# Reading a minibinder's interface with an AbiEii/AbiGii family toxin

The starting design is a helical minibinder of 94 residues that rests its second and third helices against its target, a nucleotidyl transferase of the AbiEii/AbiGii toxin family from Clostridia.

Target sequence: MLDNLFRRAFRIIDASGIPEDEWAFGGGTVVALRFRHRESVDVDVFLSDAQLLTLLSPRLNEEAAAMTGDYVEMPHFVKLRFPEGEIDFIIAPCLTEICRERGTFVNREAWVETPEEIVIKK

Starting binder sequence: NNQEEKSYFSLSEASRPEIIQEAKSLLKKVKAFLKKAEKSGDEKNSSKIRILRVKYRQLKKLLKRAEKSKQISDVIALHELFISVKSAFQQVLQ

The two are predicted to dock like this:
Amino acid sequence: MLDNLFRRAFRIIDASGIPEDEWAFGGGTVVALRFRHRESVDVDVFLSDAQLLTLLSPRLNEEAAAMTGDYVEMPHFVKLRFPEGEIDFIIAPCLTEICRERGTFVNREAWVETPEEIVIKK
Amino acid sequence: NNQEEKSYFSLSEASRPEIIQEAKSLLKKVKAFLKKAEKSGDEKNSSKIRILRVKYRQLKKLLKRAEKSKQISDVIALHELFISVKSAFQQVLQ
Repeated sequence: MLDNLFRRAFRIIDASGIPEDEWAFGGGTVVALRFRHRESVDVDVFLSDAQLLTLLSPRLNEEAAAMTGDYVEMPHFVKLRFPEGEIDFIIAPCLTEICRERGTFVNREAWVETPEEIVIKK
Repeated sequence: NNQEEKSYFSLSEASRPEIIQEAKSLLKKVKAFLKKAEKSGDEKNSSKIRILRVKYRQLKKLLKRAEKSKQISDVIALHELFISVKSAFQQVLQ
């Protein structure tokens, strides 16, 4: 279930052309996975700039459009709904000096918020 | 007038040549700007310019698709991305 959400996120982000250093996985889902406290059905993707959000909308992203018509688009987030859960694209600035690290999700490396960054945003 | 433009684009393939020509014209201007920004080093120091390049590449891709496609949805998406790129370009010029 969660693995499918990560695969969807990768396909949508790949179609957007957004560079790897402009986004990262984050939020409670990533924390639960990292520390074995898994109960979330959502994947959070943090982006560096609001101008990037439009590229992830089903209006402009062909992979997202093919996967779902159930979405919310606002100036500071795009939420995509799927049978197995939700993917949230959210604007999140870096609040700590080292806010991201490498992680592995469904056998693919991506940036992820550090535990320090996740805690301080709470 | 945004309302009239939306109605026009949802109604007719007749607007297709104009939308394509506008996208091509914008791509030329942005390409020239990005070329200068890369040589001068301005792109390395501006996230807005780097984001403009991402959007420029996507507009270029969508233009190629809209030129080959007879689907009105591709023309509508092209126009929406055109507006987004134009806005990002204006922000880096101010």

Along binder helix 2, I51 lies against target D49 and L52, and V54 against target P19. Binder K55, Q58 and K61 hydrogen-bond to target Q51, S16 and A15, respectively, and R65 pairs with target E62. From helix 3, E80 forms a salt bridge with target R59, while L81 meets target L60.

All complexes here are computer models, so every binding outcome is predicted rather than measured. Each mutant is made from the best design so far and compared with it, and substitutions always refer to the binder.

## E80→A and L81→M

What happens when these neighbours in helix 3 become alanine and methionine?

Prediction: Computed binding goes down sharply, and the mutant finds no reliable placement. Alanine cannot keep the salt bridge to target R59, and flexible methionine may fit target L60 less well than leucine. Either substitution could be responsible, and neither is kept.

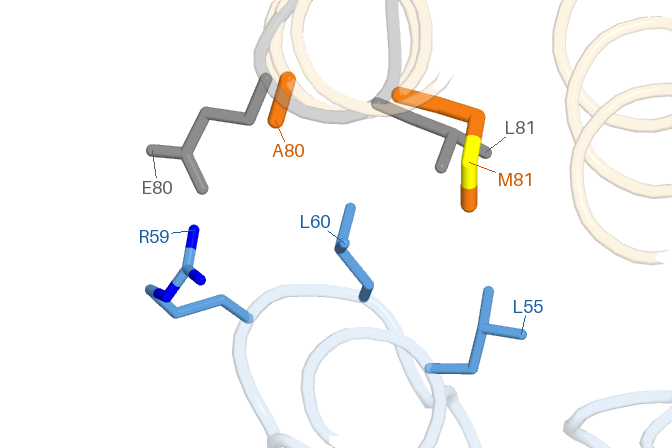
E80→A and L81→M near target L55, R59 and L60, with old side chains gray, new ones orange and target residues blue. These views use one predicted model apiece and draw its polar contacts as dashes; only those that persist from model to model count as bonds in the text.

## V54→I

What does one more carbon do at this position in helix 2?

Prediction: Predicted affinity rises. Valine touches only target P19, whereas isoleucine also reaches target I18 and L52, and binder I51 gains contact with target Q51. The longer branch probably fills this hydrophobic patch more completely. I54 is carried forward.

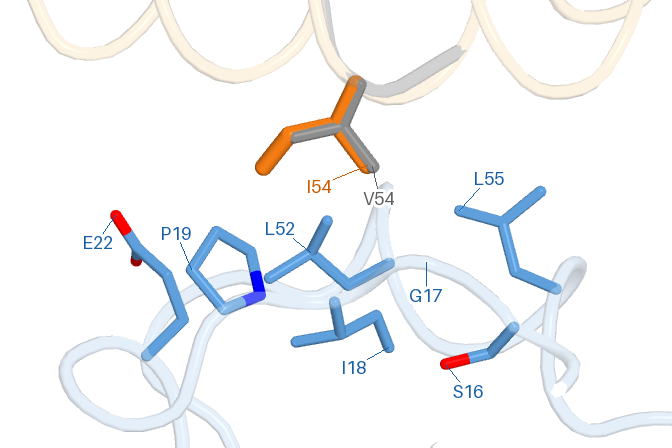
V54→I among target residues including I18, P19 and L52.

## I54→Q and Q91→H

How does the binder fare with glutamine at 54 and histidine at 91, in helix 3?

Prediction: The pair is predicted to be very harmful, and no dependable bound arrangement emerges. Binder Q91 only grazes target Q51 beforehand, so the likelier cause is a polar amide replacing isoleucine against target I18, P19 and L52. Both substitutions are dropped.

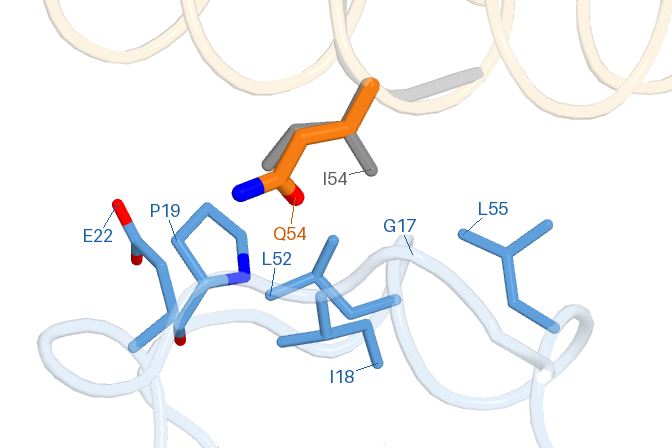
I54→Q, laid onto the earlier design's pose, near target I18, P19 and L52.

## E13→A and S47→R

What follows from alanine in helix 1 together with arginine in helix 2?

Prediction: Together they are predicted to boost binding. Binder S47 has no lasting contact, but R47 forms salt bridges with target E22 and D49. Binder R50 also gains contact with target P19 and a bridge to target D21. Position 13 stays out of the interface, so arginine's reach toward the acidic patch is the plausible cause, though it is not tested alone. Both are kept.

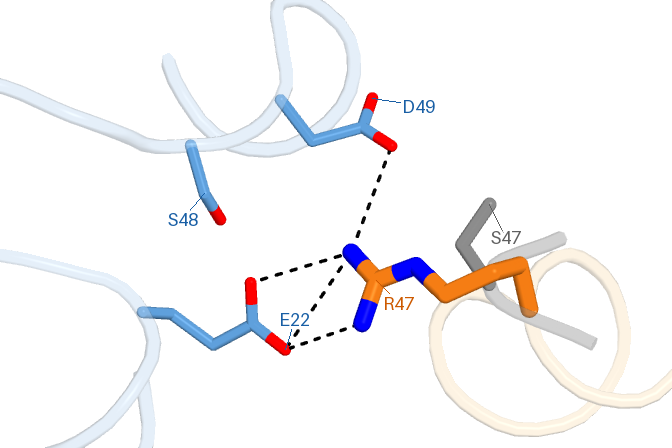
S47→R beside target E22, S48 and D49.

## R50→K and I54→Y

How does helix 2 respond to lysine at 50 and tyrosine at 54?

Prediction: Predicted affinity falls steeply, leaving the binder's position uncertain. Beforehand, R50 touches target P19 and bridges to target D21 and E22, while I54 sits against target P19 and L52. Lysine preserves the charge, but tyrosine's ring may be too bulky for the patch. Neither is retained.

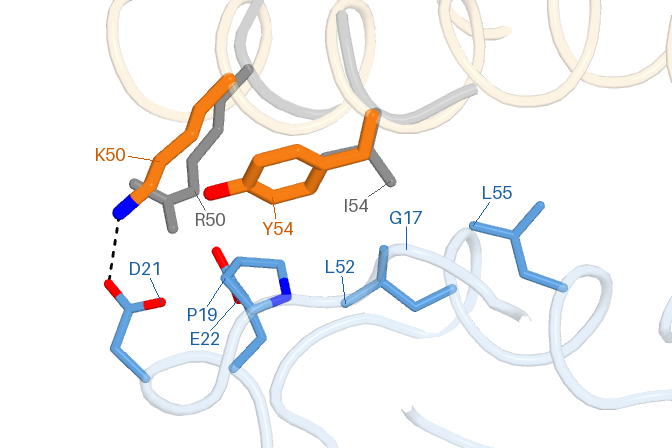
R50→K and I54→Y with target residues including P19, D21, E22 and L52.

## R50→K

What does the lysine do by itself?

Prediction: It is predicted to be neutral. K50 keeps the salt bridges to target D21 and E22, and leans on E22 in place of target P19. Positive charge seems to be what matters here, which points to tyrosine as the main problem in the preceding mutant. The design keeps R50.

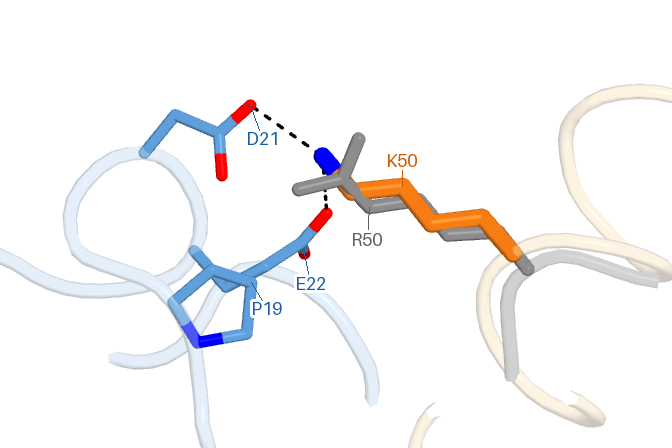
R50→K beside target P19, D21 and E22.

## K55→F

What if an aromatic ring replaces this lysine in helix 2?

Prediction: Computed binding stays about level. Phenylalanine gives up the hydrogen bond to the backbone of target Q51, but lies against target Q51, T54 and L55. Binder R47 loses its bridge to target D49. Broader packing may offset the lost polar contacts. K55 stays.

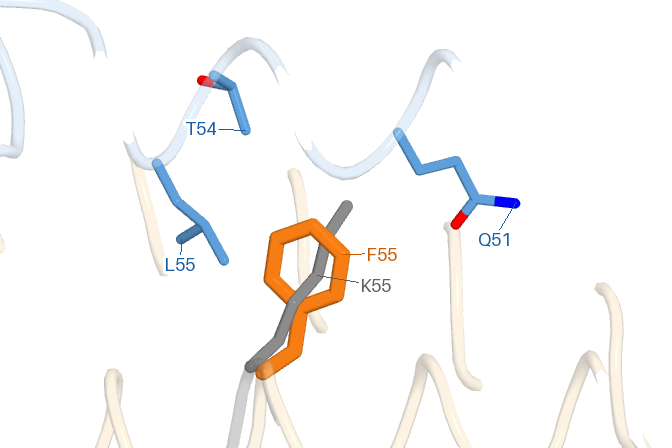
K55→F beside target Q51, T54 and L55.

## R65→Y and E80→Y

What comes of replacing a charged residue with tyrosine in each of helices 2 and 3?

Prediction: The mutant is predicted to be strongly deleterious, and its docking cannot be trusted. In the best design so far, R65 only brushes target E62, while E80 pairs with target R59. Losing that pair is a likely cause, though either ring could also crowd the interface. Both are discarded.

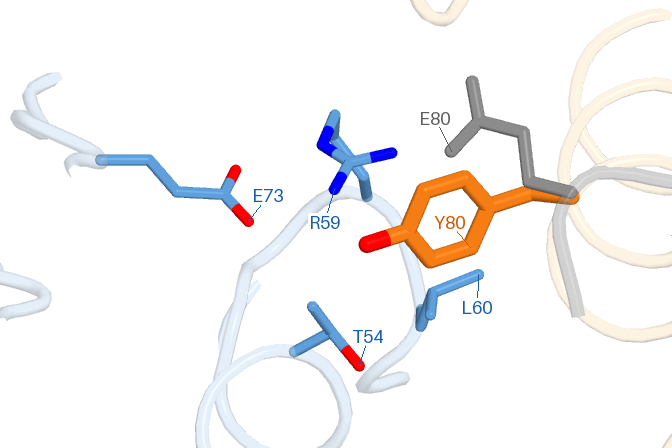
E80→Y, laid onto the earlier design's pose, near target T54, R59, L60 and E73.

## Q3→M and I51→L

How do methionine in helix 1 and leucine in helix 2 affect the complex?

Prediction: They are predicted to diminish binding greatly. Position 3 has no stable contact either way. L51 still meets target D49 and L52 but loses target Q51, and binder R50 loses target P19, D21 and E22, although Q58 gains a hydrogen bond to the backbone of target S16. Moving the branch point at 51 may unsettle the neighbouring salt bridges. Neither substitution is kept.

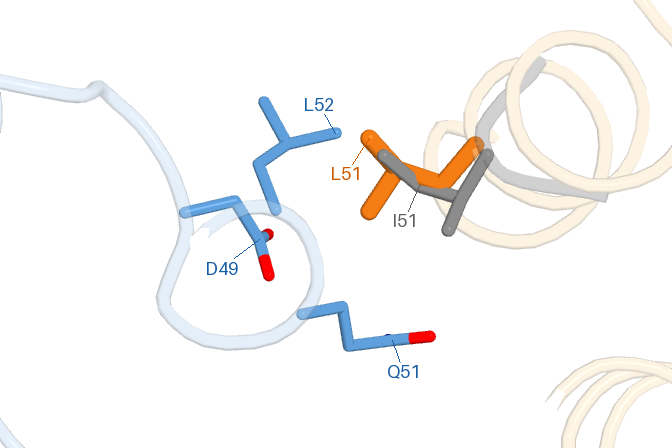
I51→L beside target D49, Q51 and L52.

## I72→Q

What happens when this isoleucine in helix 3 becomes polar?

Prediction: The substitution is predicted to be harmless. Neither side chain holds a contact with the target, which probably explains the indifference. I72 remains.

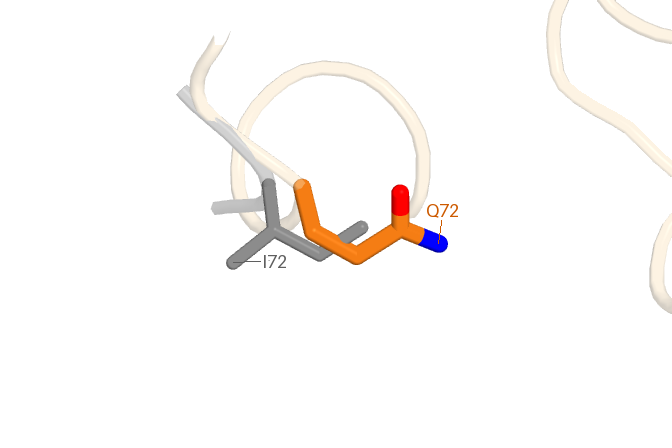
I72→Q, with no target residue close enough to draw.

## K55→F and E67→Q

How does phenylalanine at 55 fare alongside glutamine farther along helix 2?

Prediction: Predicted affinity hardly moves. F55 again trades a hydrogen bond for packing across target Q51, T54 and L55, while position 67 stays unengaged. Binder R50 shifts its packing from target P19 to E22, and Q58 gains a hydrogen bond to the backbone of target S16. Neither substitution is adopted.

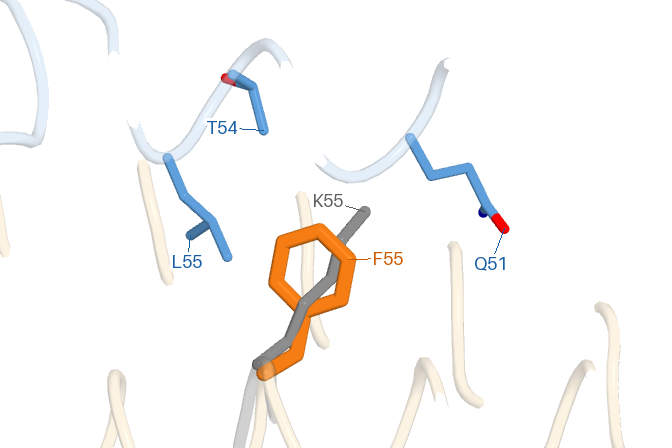
K55→F with target Q51, T54 and L55.

## R65→G and E80→A

What if these charged residues in helices 2 and 3 become small ones?

Prediction: Computed binding goes far down. Glycine loses a faint contact with target E62, and A80 merely skims target R59 and L60, with no salt bridge. New packing by binder R50 on target E22 and K55 on target L55 does not compensate. The lost E80 bridge is again suspect, though glycine may also loosen helix 2. Both are dropped.

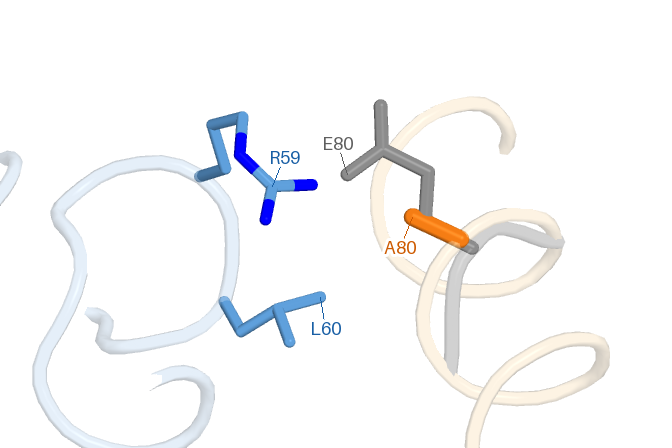
E80→A beside target R59 and L60.

## N2→R and A88→N

What do arginine near the start of helix 1 and asparagine in helix 3 do?

Prediction: The pair is predicted to be beneficial. A88 has no regular partner, whereas N88 hydrogen-bonds to target Q51, and binder A77 now rests on target L60. Position 2 makes no steady contact before or after. The new bond between amides is a reasonable explanation, but the substitutions are not tested separately. Both are carried forward.

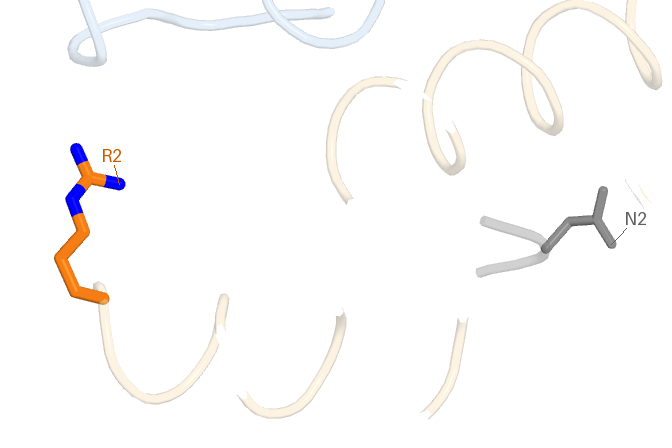
N2→R, with the old binder laid onto the new pose and no target residue close enough to draw.

## A77→W

How does tryptophan compare with alanine at this position in helix 3?

Prediction: Predicted affinity falls a long way. Tryptophan lies against target R59 and hydrogen-bonds to its backbone, but alanine's contact with target L60 disappears. Binder I51 loses target Q51, while R65 gains a bridge to target E62. Despite the new contacts, the large ring may keep the helices from seating closely. A77 stays.

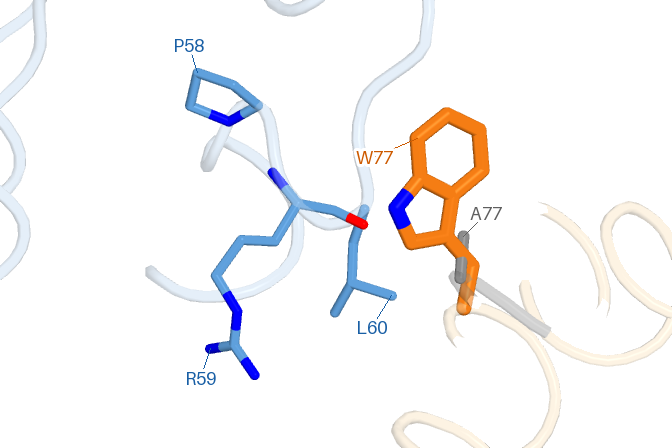
A77→W beside target P58, R59 and L60.

## L62→P

What is the effect of proline at this position in helix 2?

Prediction: It is predicted to be highly harmful. Leucine's light touch on target L60 vanishes, binder Q58 and K61 lose their hydrogen bonds to the backbone of target A15, and I51 loses target Q51. Proline lacks the backbone hydrogen that a helix relies on, so it probably distorts this stretch. L62 is retained.

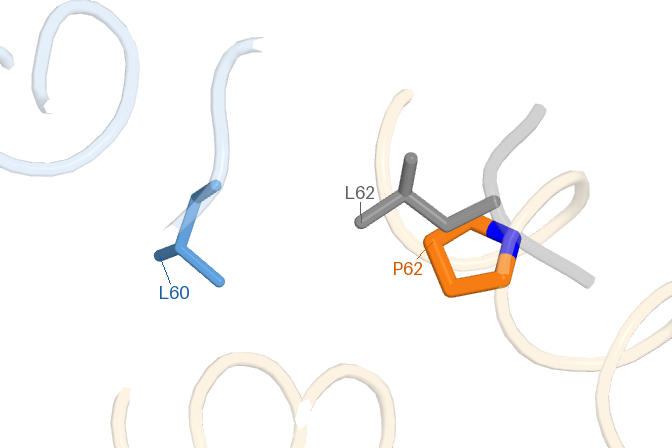
L62→P near target L60.

## R50→K and K55→F

What happens when these substitutions in helix 2 are combined?

Prediction: Computed binding is essentially unchanged. K50 keeps the bridges to target D21 and E22, while F55 gives up lysine's hydrogen bond and lies against target Q51 and L55. Binder Q58 gains a hydrogen bond to the backbone of target G17, and A77 loses target L60. The gains and losses appear to balance, and neither substitution is kept.

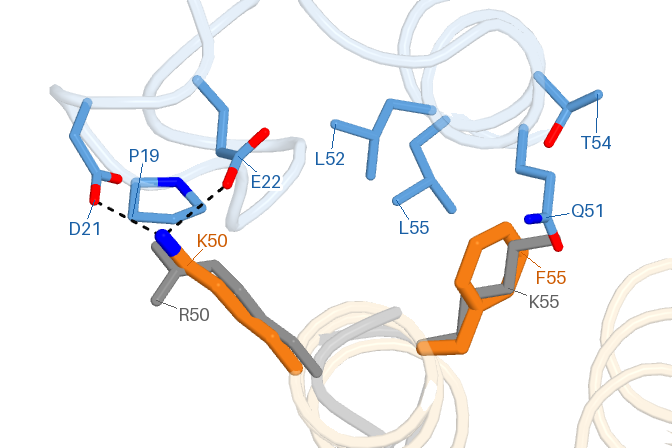
R50→K and K55→F with target residues including D21, E22, Q51 and L55.

## The design with N2→R, E13→A, S47→R, V54→I and A88→N

The best design overall carries these five substitutions. Its predicted binding is far better than that of the starting design, and its interface is modelled with confidence.

Final binder sequence: NRQEEKSYFSLSAASRPEIIQEAKSLLKKVKAFLKKAEKSGDEKNSRKIRILRIKYRQLKKLLKRAEKSKQISDVIALHELFISVKSNFQQVLQ

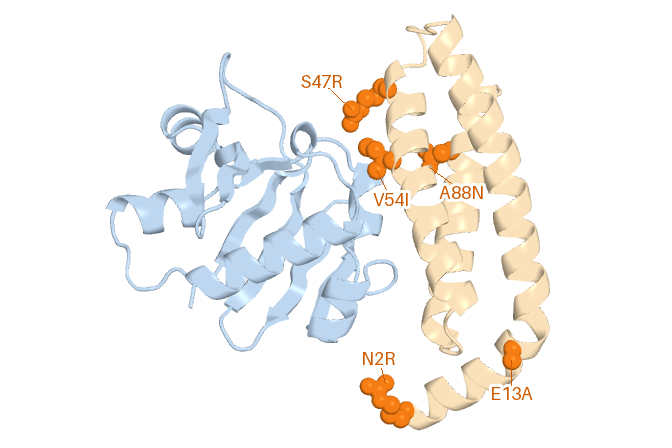
The whole final complex, with the target pale blue, the binder pale orange and side chains that differ from the start as orange spheres.

## What this target wants from a binder

The predictions favor positive charges on helix 2 facing the target's acidic patch: arginine at 47 for target E22 and D49, and arginine or lysine at 50 for target D21 and E22. Next to them, they favor isoleucine at 51, against target D49, Q51 and L52, and at 54, against target P19 and L52. Position 55 accepts lysine or phenylalanine, while binder Q58 and K61 supply hydrogen bonds to the backbone of target A15, with K61 also pairing with target E62.

On helix 3, the favored arrangement is a small alanine at 77 and leucine at 81 against target L60, glutamate at 80 for target R59, and asparagine at 88 for target Q51. Every mutant lacking E80 has much weaker predicted binding, although each carries a second substitution.

The predictions argue directly against tryptophan at 77 and proline at 62. From paired substitutions, they also suggest avoiding leucine at 51 and glutamine or tyrosine at 54. Overall, they favor intact helices with closely fitted hydrophobic side chains in the middle of the interface and complementary charges on either side.